# A minibinder against a Corynebacterium methyltransferase

The binder covered a loop-rich surface of a class I SAM-dependent methyltransferase from Corynebacterium, where acidic side chains, histidines and small nonpolar residues lay close together, bordered by strands and helices. All structures and outcomes described here were computed, and none was measured experimentally.

Target sequence: MNATLVDEVADLRPGTALDVGCGEGADLQWLTDRGWEALGIDFAPTAVQRCLDRGLHAEVADYNEFEHEPFDLVSVHYGGVPATEEGVAKLEALTGDVLVFVHHDLESDAVAMPAWLAENLKELEVVKLDKRERRVEGGAGAHHSHDVVLVAKRRTEAAG

Starting design, 88 residues: MEIRKALVEIIFDDRVEKVEVEAEVDPDDPNHLTFTATDSDGDTYNIEAWAFKRSNGFFLAAAPMEDEDGNELEYGEDFFGVAVKYLD

The predicted pose of the binder on its target:
């Protein structure tokens, strides 16, 4: 389970949530346990099957072709959102209230990274853009020593 | 099979590898690409991708990737993205 997701989401009133690139379903499980109506999407059928085996709601989907009503919360961790106007627009269309977007502290010409995304959002307002150092004993998180956390919120009626 | 020179980005957890490859393009499906990429450490990967062109010129996919022994690498653990941009 991703500790960054917990830090940013724990105080929100549960509603609908989308977990983009849901993987093994740890974040999806956490959201579900806390009362969210959470859907995971992943391009990999094996990842989706693991989620389904755990009783979670998940679909095989290409993010770029995925169409859905906006979710109250959209969570993306290490996902492949295209670094394009269209990629940003899709993400904003899916986000009804809050976006939590986390990736490694890297530069890419092809893929949206959090710092780039923060400068290219048109509808959502950036409320956090923080670099985080993460260390996990036992190896499995040790090489993920630097992440960037973007939290953005849809402007309310008054911000519109 | 059409052969195109391409730049590939492979996103790992600690780095982005940018390598030039010769990509084989399926004559019946221009979004179906295969290639071999060698990273800066000399490790070689076989990639078969169904990728769609984006407005920044990259074909972007979460494609299956194998090392040279045929062991499958897992998206979201071993690598975090593959993108291809034609150079010709």
């Amino acid at each position: 389970m991703n500790a960054t997701l917990v830090d940013e989401v724990a105080d929100l009133r549960p509603g609908t949530a989308l977990d983009v690139g849901c993987g093994e379903g740890a974040d999806l499980q956490w959201l579900t346990d806390r009362g969210w109506e959470a859907l995971g999407i992943d391009f990999a059928p094996t990842a989706v099957q693991r989620c389904l085996d755990r009783g979670l709601h998940a679909e095989v989907a290409d993010y770029n072709e995925f169409e859905h009503e906006p979710f109250d919360l959209v969570s993306v961790h290490y996902g492949g959102v295209p670094a394009t106007e269209e990629g940003v627009a899709k993400l904003e269309a899916l986000t009804g209230d809050v976006l939590v977007f986390v990736h490694h502290d890297l530069e890419s010409d092809a893929v949206a990274m959090p710092a780039w995304l923060a400068e290219n959002l048109k509808e959502l307002e950036v409320v956090k853009l923080d670099k985080r150092e993460r260390r996990v004993e036992g190896g499995a998180g040790a090489h993920h020593s630097h992440d960037v956390v973007l939290v953005a919120k849809r402007r309310t009626e008054a911000a519109g | 099979m059409e052969i195109r020179k391409a730049l590939v980005e492979i996103i790992f957890d600690d780095r982005v590898e940018k390598v030039e490859v010769e990509a084989e393009v399926d004559p019946d499906d221009p979004n179906h690409l295969t290639f071999t990429a060698t990273d800066s450490d000399g490790d070689t990967y076989n990639i078969e991708a169904w990728a769609f062109k984006r407005s920044n010129g990259f074909f972007l996919a979460a494609a299956p990737m194998e090392d040279e022994d045929g062991n499958e690498l897992e998206y979201g653990e071993d690598f975090f993205g593959v993108a291809v941009k034609y150079l010709d």

Each trial mutated the best design available at the time, called the working design, and was compared with it.

## Trial 1: N56K

Judged against the working design, N56K conferred diminished predicted binding. Asn56, in a binder loop, had donated a hydrogen bond to the backbone of target Ala83 while resting against Thr84. Lysine kept the bond but left Thr84. Next door, binder Ser55 lost its hydrogen bond to target Glu86, and binder Arg54 parted from target Asn64, suggesting that the longer side chain unsettled the loop. Asn56 was retained.

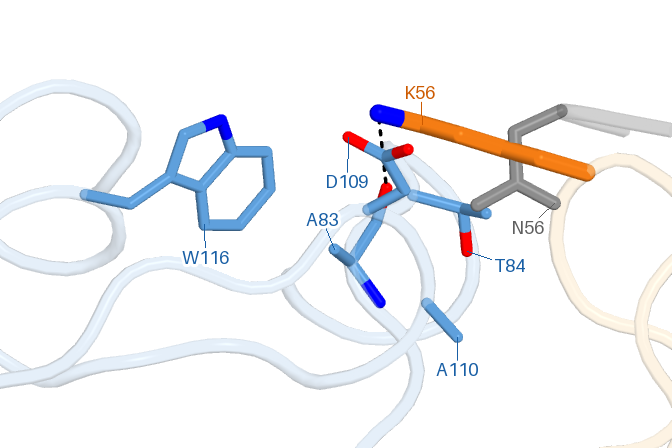
N56K near target Ala83 and Thr84, with the old side chain in gray, the new one in orange and target residues in blue. Each close-up shows one of several predicted models, with close polar atoms joined by dashes; some don't hold up in repeat predictions, and the text doesn't count them.

## Trial 2: E77K

E77K appeared to leave the binder about as potent at binding as the working design, by prediction. Glu77, in a binder loop, had sat near the like charge of target Glu24. Lysine removed that pairing but found no lasting partner. Repulsion between exposed, mobile side chains may cost little, and the mutation was not kept.

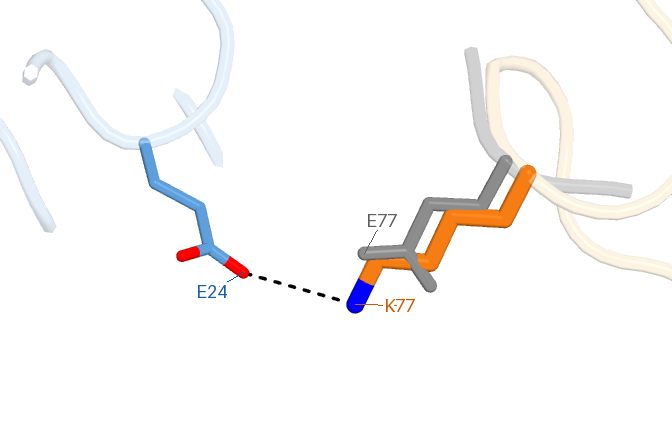
E77K beside target Glu24.

## Trial 3: E9S

I'd call E9S a heavy loser for predicted binding. Glu9, on the binder's first strand, had hydrogen-bonded to target Ser108 and the backbone of Asp109, lying against Asp109 despite their shared charge. With serine, the complex could not be modelled reliably. Serine was probably too short to replace those bonds, which seemed to outweigh any repulsion. Glu9 stayed.

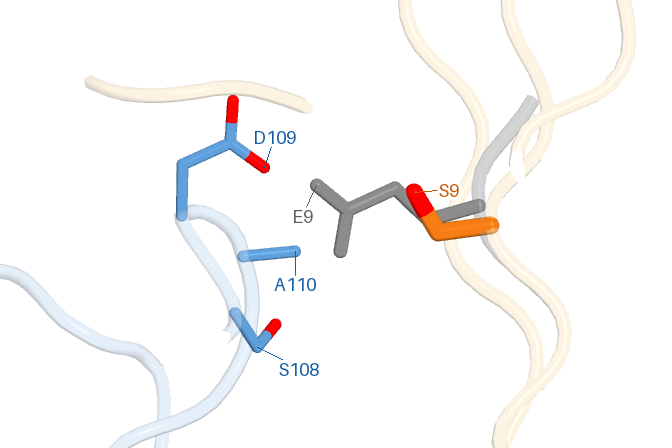
E9S at target Ser108, Asp109 and Ala110.

## Trial 4: F58W

According to the structural model, F58W increased binding. Phe58, on the binder's fifth strand, had lain against target Asp109 and Ala110, and tryptophan met the same residues. With no new partner involved, the likely explanation was that the broader indole ring covered this stretch of loop more fully. Trp58 entered the working design.

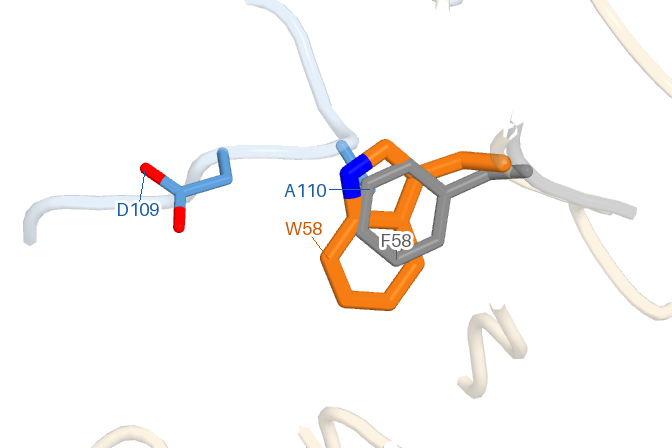
F58W against target Asp109 and Ala110.

## Trial 5: F52K

The predicted outcome for F52K was essentially unchanged affinity. Phe52, on the binder's fourth strand, had only grazed target Glu65, whereas lysine lay against it and formed a salt bridge. An exposed ion pair often gains little over the same charges surrounded by water, which may explain the result. The working design kept Phe52.

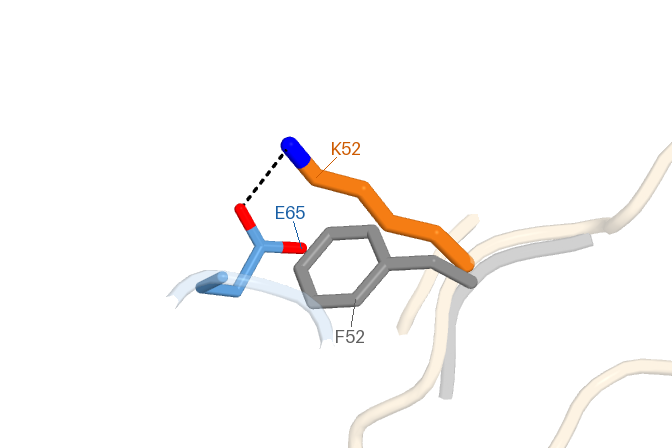
F52K beside target Glu65.

## Trial 6: F12Y/R54K/M65E

According to the prediction, the F12Y/R54K/M65E variant bound far worse than the working design. At binder loop position 12, tyrosine skimmed target His104 and Leu106 just as phenylalanine had. On the fourth strand, Arg54 had reached target Asn64 and Pro82, but lysine reached only Asn64. Binder position 65, on the fifth strand, made no sustained target contact with either side chain. Elsewhere, binder Phe80 gained contact with target His103.

Losing Pro82 may have mattered, but the contacts did not clearly account for so large a drop. No single mutation could be blamed, and all three were discarded.

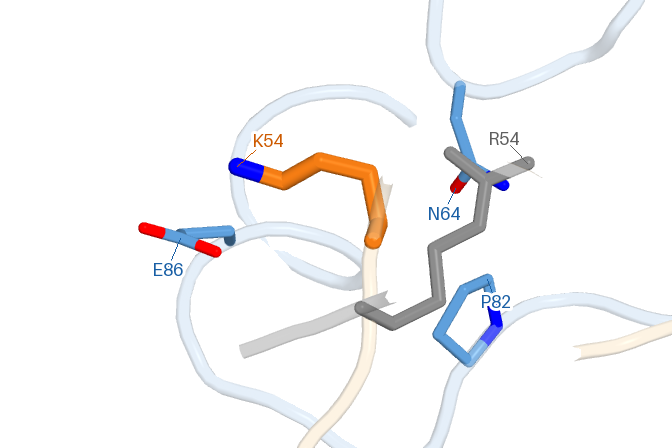
R54K near target Asn64, Pro82 and Glu86, with the old binder laid onto the new pose.

## Trial 7: W58G

Compared with the working design, W58G sharply diminished predicted binding. Glycine removed the ring that had covered target Asp109 and Ala110, and no dependable binding pose emerged. It may also have weakened the binder's strand, since glycine is a poor sheet former. Together with the gain from phenylalanine to tryptophan, this suggested that the position rewarded a broad side chain. Trp58 remained.

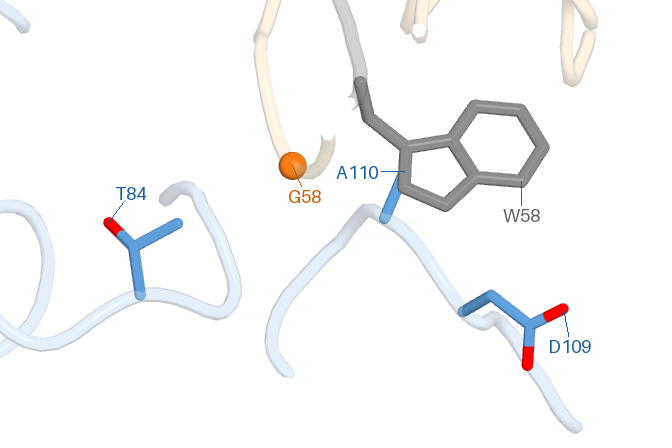
W58G near target Thr84, Asp109 and Ala110.

## Trial 8: N56D

N56D was predicted to render the binder less potent at binding than the working design. Aspartate still touched target Thr84 but lost the hydrogen bond to the Ala83 backbone, consistent with a carboxylate's inability to donate one. Binder Leu60 gained target Gly80, while binder Asp13 and Arg54 lost contact with target His104 and Pro82, respectively. Matching asparagine's shape was apparently insufficient, and Asn56 stayed.

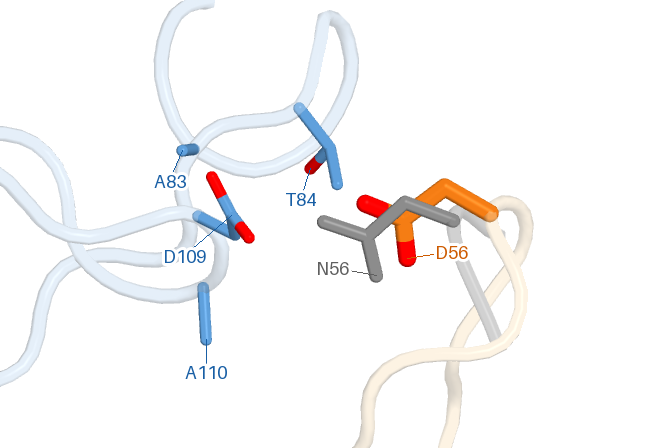
N56D near target Ala83 and Thr84.

## Trial 9: D13W/D14E/F80L

I'd count D13W/D14E/F80L as a loser for modelled binding. Binder loop residue Asp13 had rested against target His104. Tryptophan spread across Tyr78, His104 and Arg134, and its backbone hydrogen-bonded to His104. Binder Asp14 had brushed target Leu106, and glutamate added only glancing contact with His144 and Ser145. On the sixth strand, Leu80 touched target Tyr78 and His104, as Phe80 had.

Wider contact therefore did not ensure a better prediction. Removing an acid near target Arg134 or a ring beside Tyr78 might have been costly, but these effects were not separated. None of the mutations was kept.

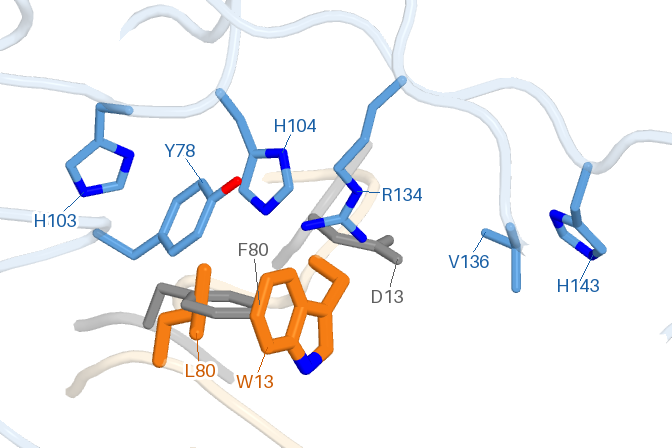
D13W and F80L near target Tyr78, His104 and Arg134.

## Trial 10: E9Y

In the structural model, E9Y greatly decreased binding. Glu9 had fitted against target Ser108 and Asp109 with hydrogen bonds to both, and tyrosine gave no trustworthy pose. Since both a small and a large hydroxyl-bearing residue had fared badly, the site probably depended on glutamate's particular reach and hydrogen-bond acceptors. Glu9 was retained.

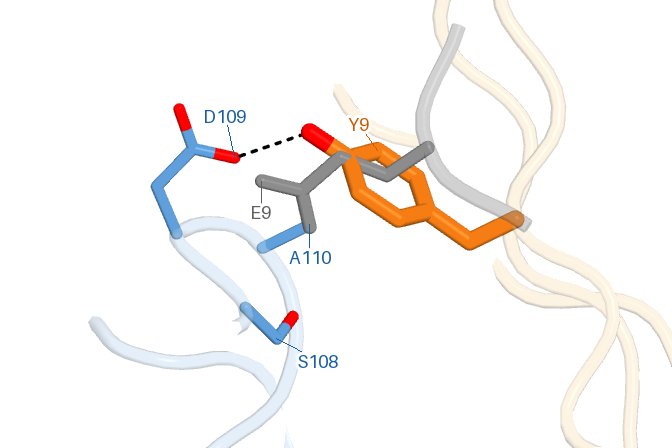
E9Y at target Ser108, Asp109 and Ala110.

## Trial 11: I11L

For I11L, the predicted outcome was a gain of affinity. Ile11, on the binder's first strand, had touched target Val111, and leucine reached both Val111 and Leu106. Leucine has the same size but branches farther from the backbone, which plausibly fitted this nonpolar patch better. Leu11 joined Trp58 in the working design.

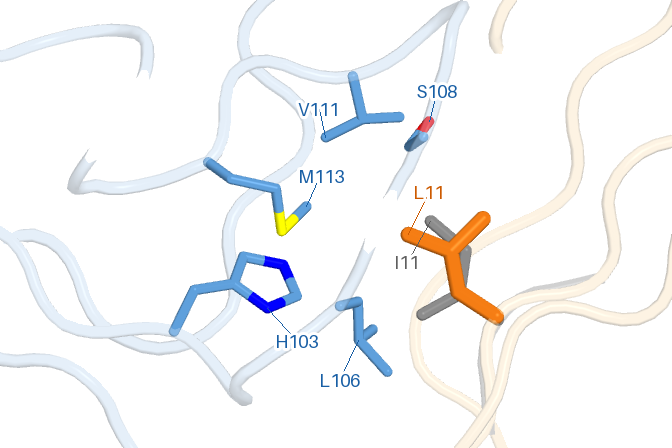
I11L near target Leu106 and Val111.

## Trial 12: F12I

The F12I variant was predicted to bind far worse than the working design. Binder Phe12 had made only faint contact with target His104 and Leu106, yet isoleucine left the binder without a credible pose. Target contacts did not explain this. The ring may have supported the binder's own fold or the loop carrying Asp13, a role that might also have been disturbed in the earlier variant containing Tyr12. Phe12 stayed.

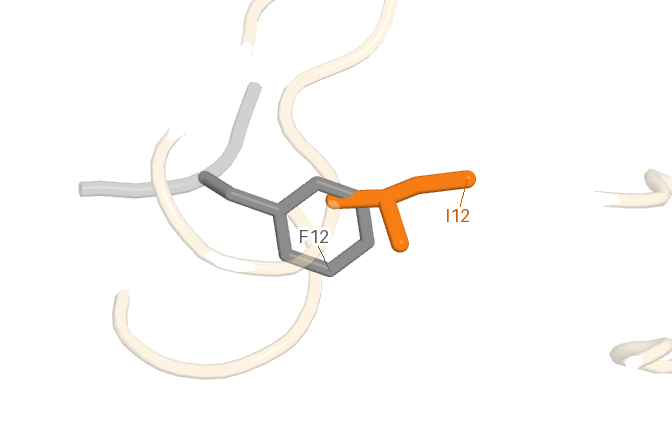
F12I, with the variant laid onto the earlier design's pose and no target residue close enough to be drawn.

## Trial 13: F52K/R54Y/P64V

Judged against the working design, F52K/R54Y/P64V conferred improved predicted binding. Binder Phe52 had grazed target Asp62, while lysine grazed Asn64 and Glu65, this time without a salt bridge. Tyr54 kept arginine's contacts with target Asn64 and Pro82. Binder position 64, on the fifth strand, had no persistent target contact as proline or valine.

An aromatic ring can sit well against proline, and valine suits a strand better than proline does, so either change could have helped. F52K alone had been neutral in an earlier background, but no individual mutation could be credited. All three were carried forward.

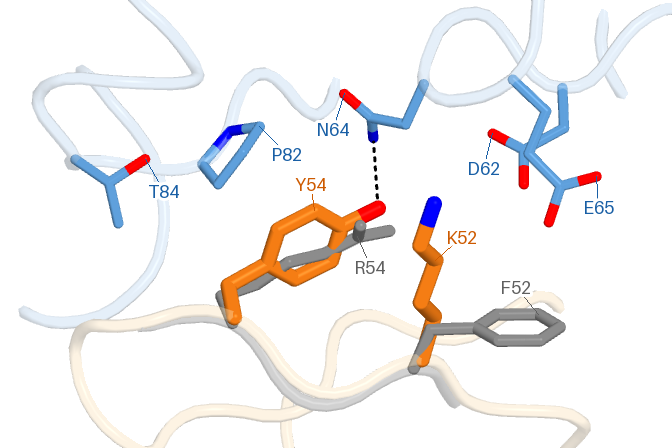
R54Y and F52K near target Asp62, Asn64, Glu65 and Pro82.

## Trial 14: L11Q

L11Q left the binder less potent at binding than the working design, according to the model. Glutamine exchanged leucine's contacts with target Leu106 and Val111 for hydrogen bonds to His103 and His104. Target Ala110 gained a backbone hydrogen bond from binder Asn56 but lost contact with binder Leu60. The added polar bonds apparently failed to repay the lost nonpolar packing, so Leu11 remained.

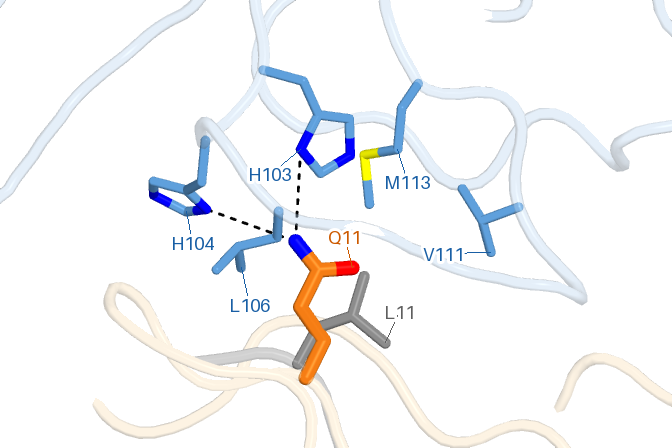
L11Q among target His103, His104, Leu106 and Val111.

## Trial 15: N56L

I'd call N56L a loser for computed binding. Leucine preserved contact with target Thr84, but its side chain could not hydrogen-bond to the Ala83 backbone. Lysine had kept only the bond, and aspartate and leucine only the Thr84 contact. Asparagine seemed to be favored because it supplied both, and it was retained.

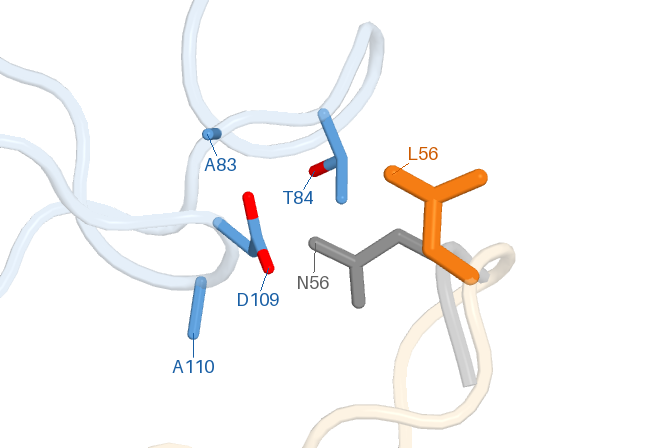
N56L near target Ala83 and Thr84.

## Trial 16: L60Y

According to the structural model, L60Y decreased binding by a wide margin. Leu60, on the binder's fifth strand, had sat against target Pro82 and Ala110. Tyrosine kept both, reached Val111 and hydrogen-bonded to the Ala110 backbone. However, binder Asp13 lost its salt bridge to target Arg134, and binder Asn56 lost its bond to Ala83. The larger ring may have shifted the binder at the expense of these outlying interactions. Leu60 stayed.

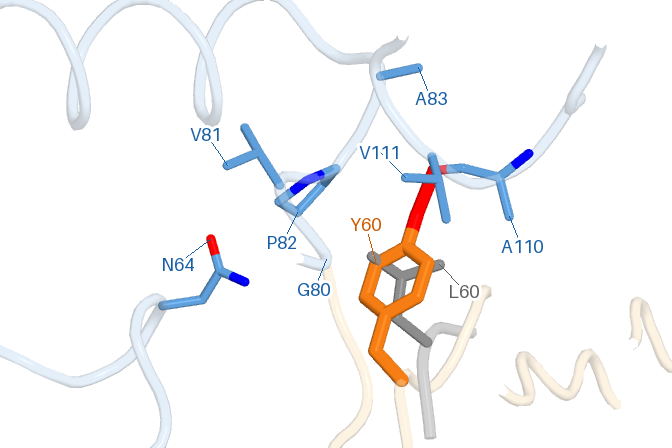
L60Y near target Pro82, Ala110 and Val111.

## The final design

The best design overall came from trial 13 and carried I11L/F52K/R54Y/F58W/P64V. It was predicted to bind far better than the starting design, with a confidently modelled interface.

Final sequence: MEIRKALVEILFDDRVEKVEVEAEVDPDDPNHLTFTATDSDGDTYNIEAWAKKYSNGWFLAAAVMEDEDGNELEYGEDFFGVAVKYLD

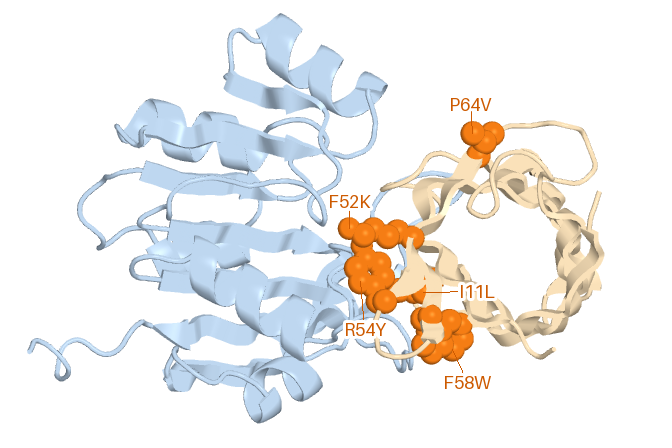
The whole final complex, with the target in pale blue, the binder in pale orange and side chains that differ from the start as orange spheres.

## What this target wants from a binder

The predictions favored close coverage of the target loop from Leu106 to Val111. On the binder, that meant glutamate at position 9 for hydrogen bonds to Ser108 and Asp109, leucine at 11 against Leu106 and Val111, and tryptophan at 58 over Asp109 and Ala110. Binder Val16 and Lys18, never mutated, added packing with Leu106 and a salt bridge to Asp109.

Along target Pro82 to Thr84, the models preferred a compact hydrogen-bond donor, asparagine, at binder position 56, and leucine over tyrosine at 60. Binder Phe12 was worth preserving despite its slight target contact. Support was less direct for binder Tyr54 against target Pro82, Asp13 beside Arg134 and His143, and Phe80 against Tyr78 and His104, because these positions changed only in combinations.

The predictions argued against removing the ring at binder position 58, making 11 polar, or placing tyrosine at 9 or 60. Lysines introduced singly near target Glu24 and Glu65 brought no benefit. New contacts were best avoided when they displaced the existing hydrogen bonds and nonpolar packing.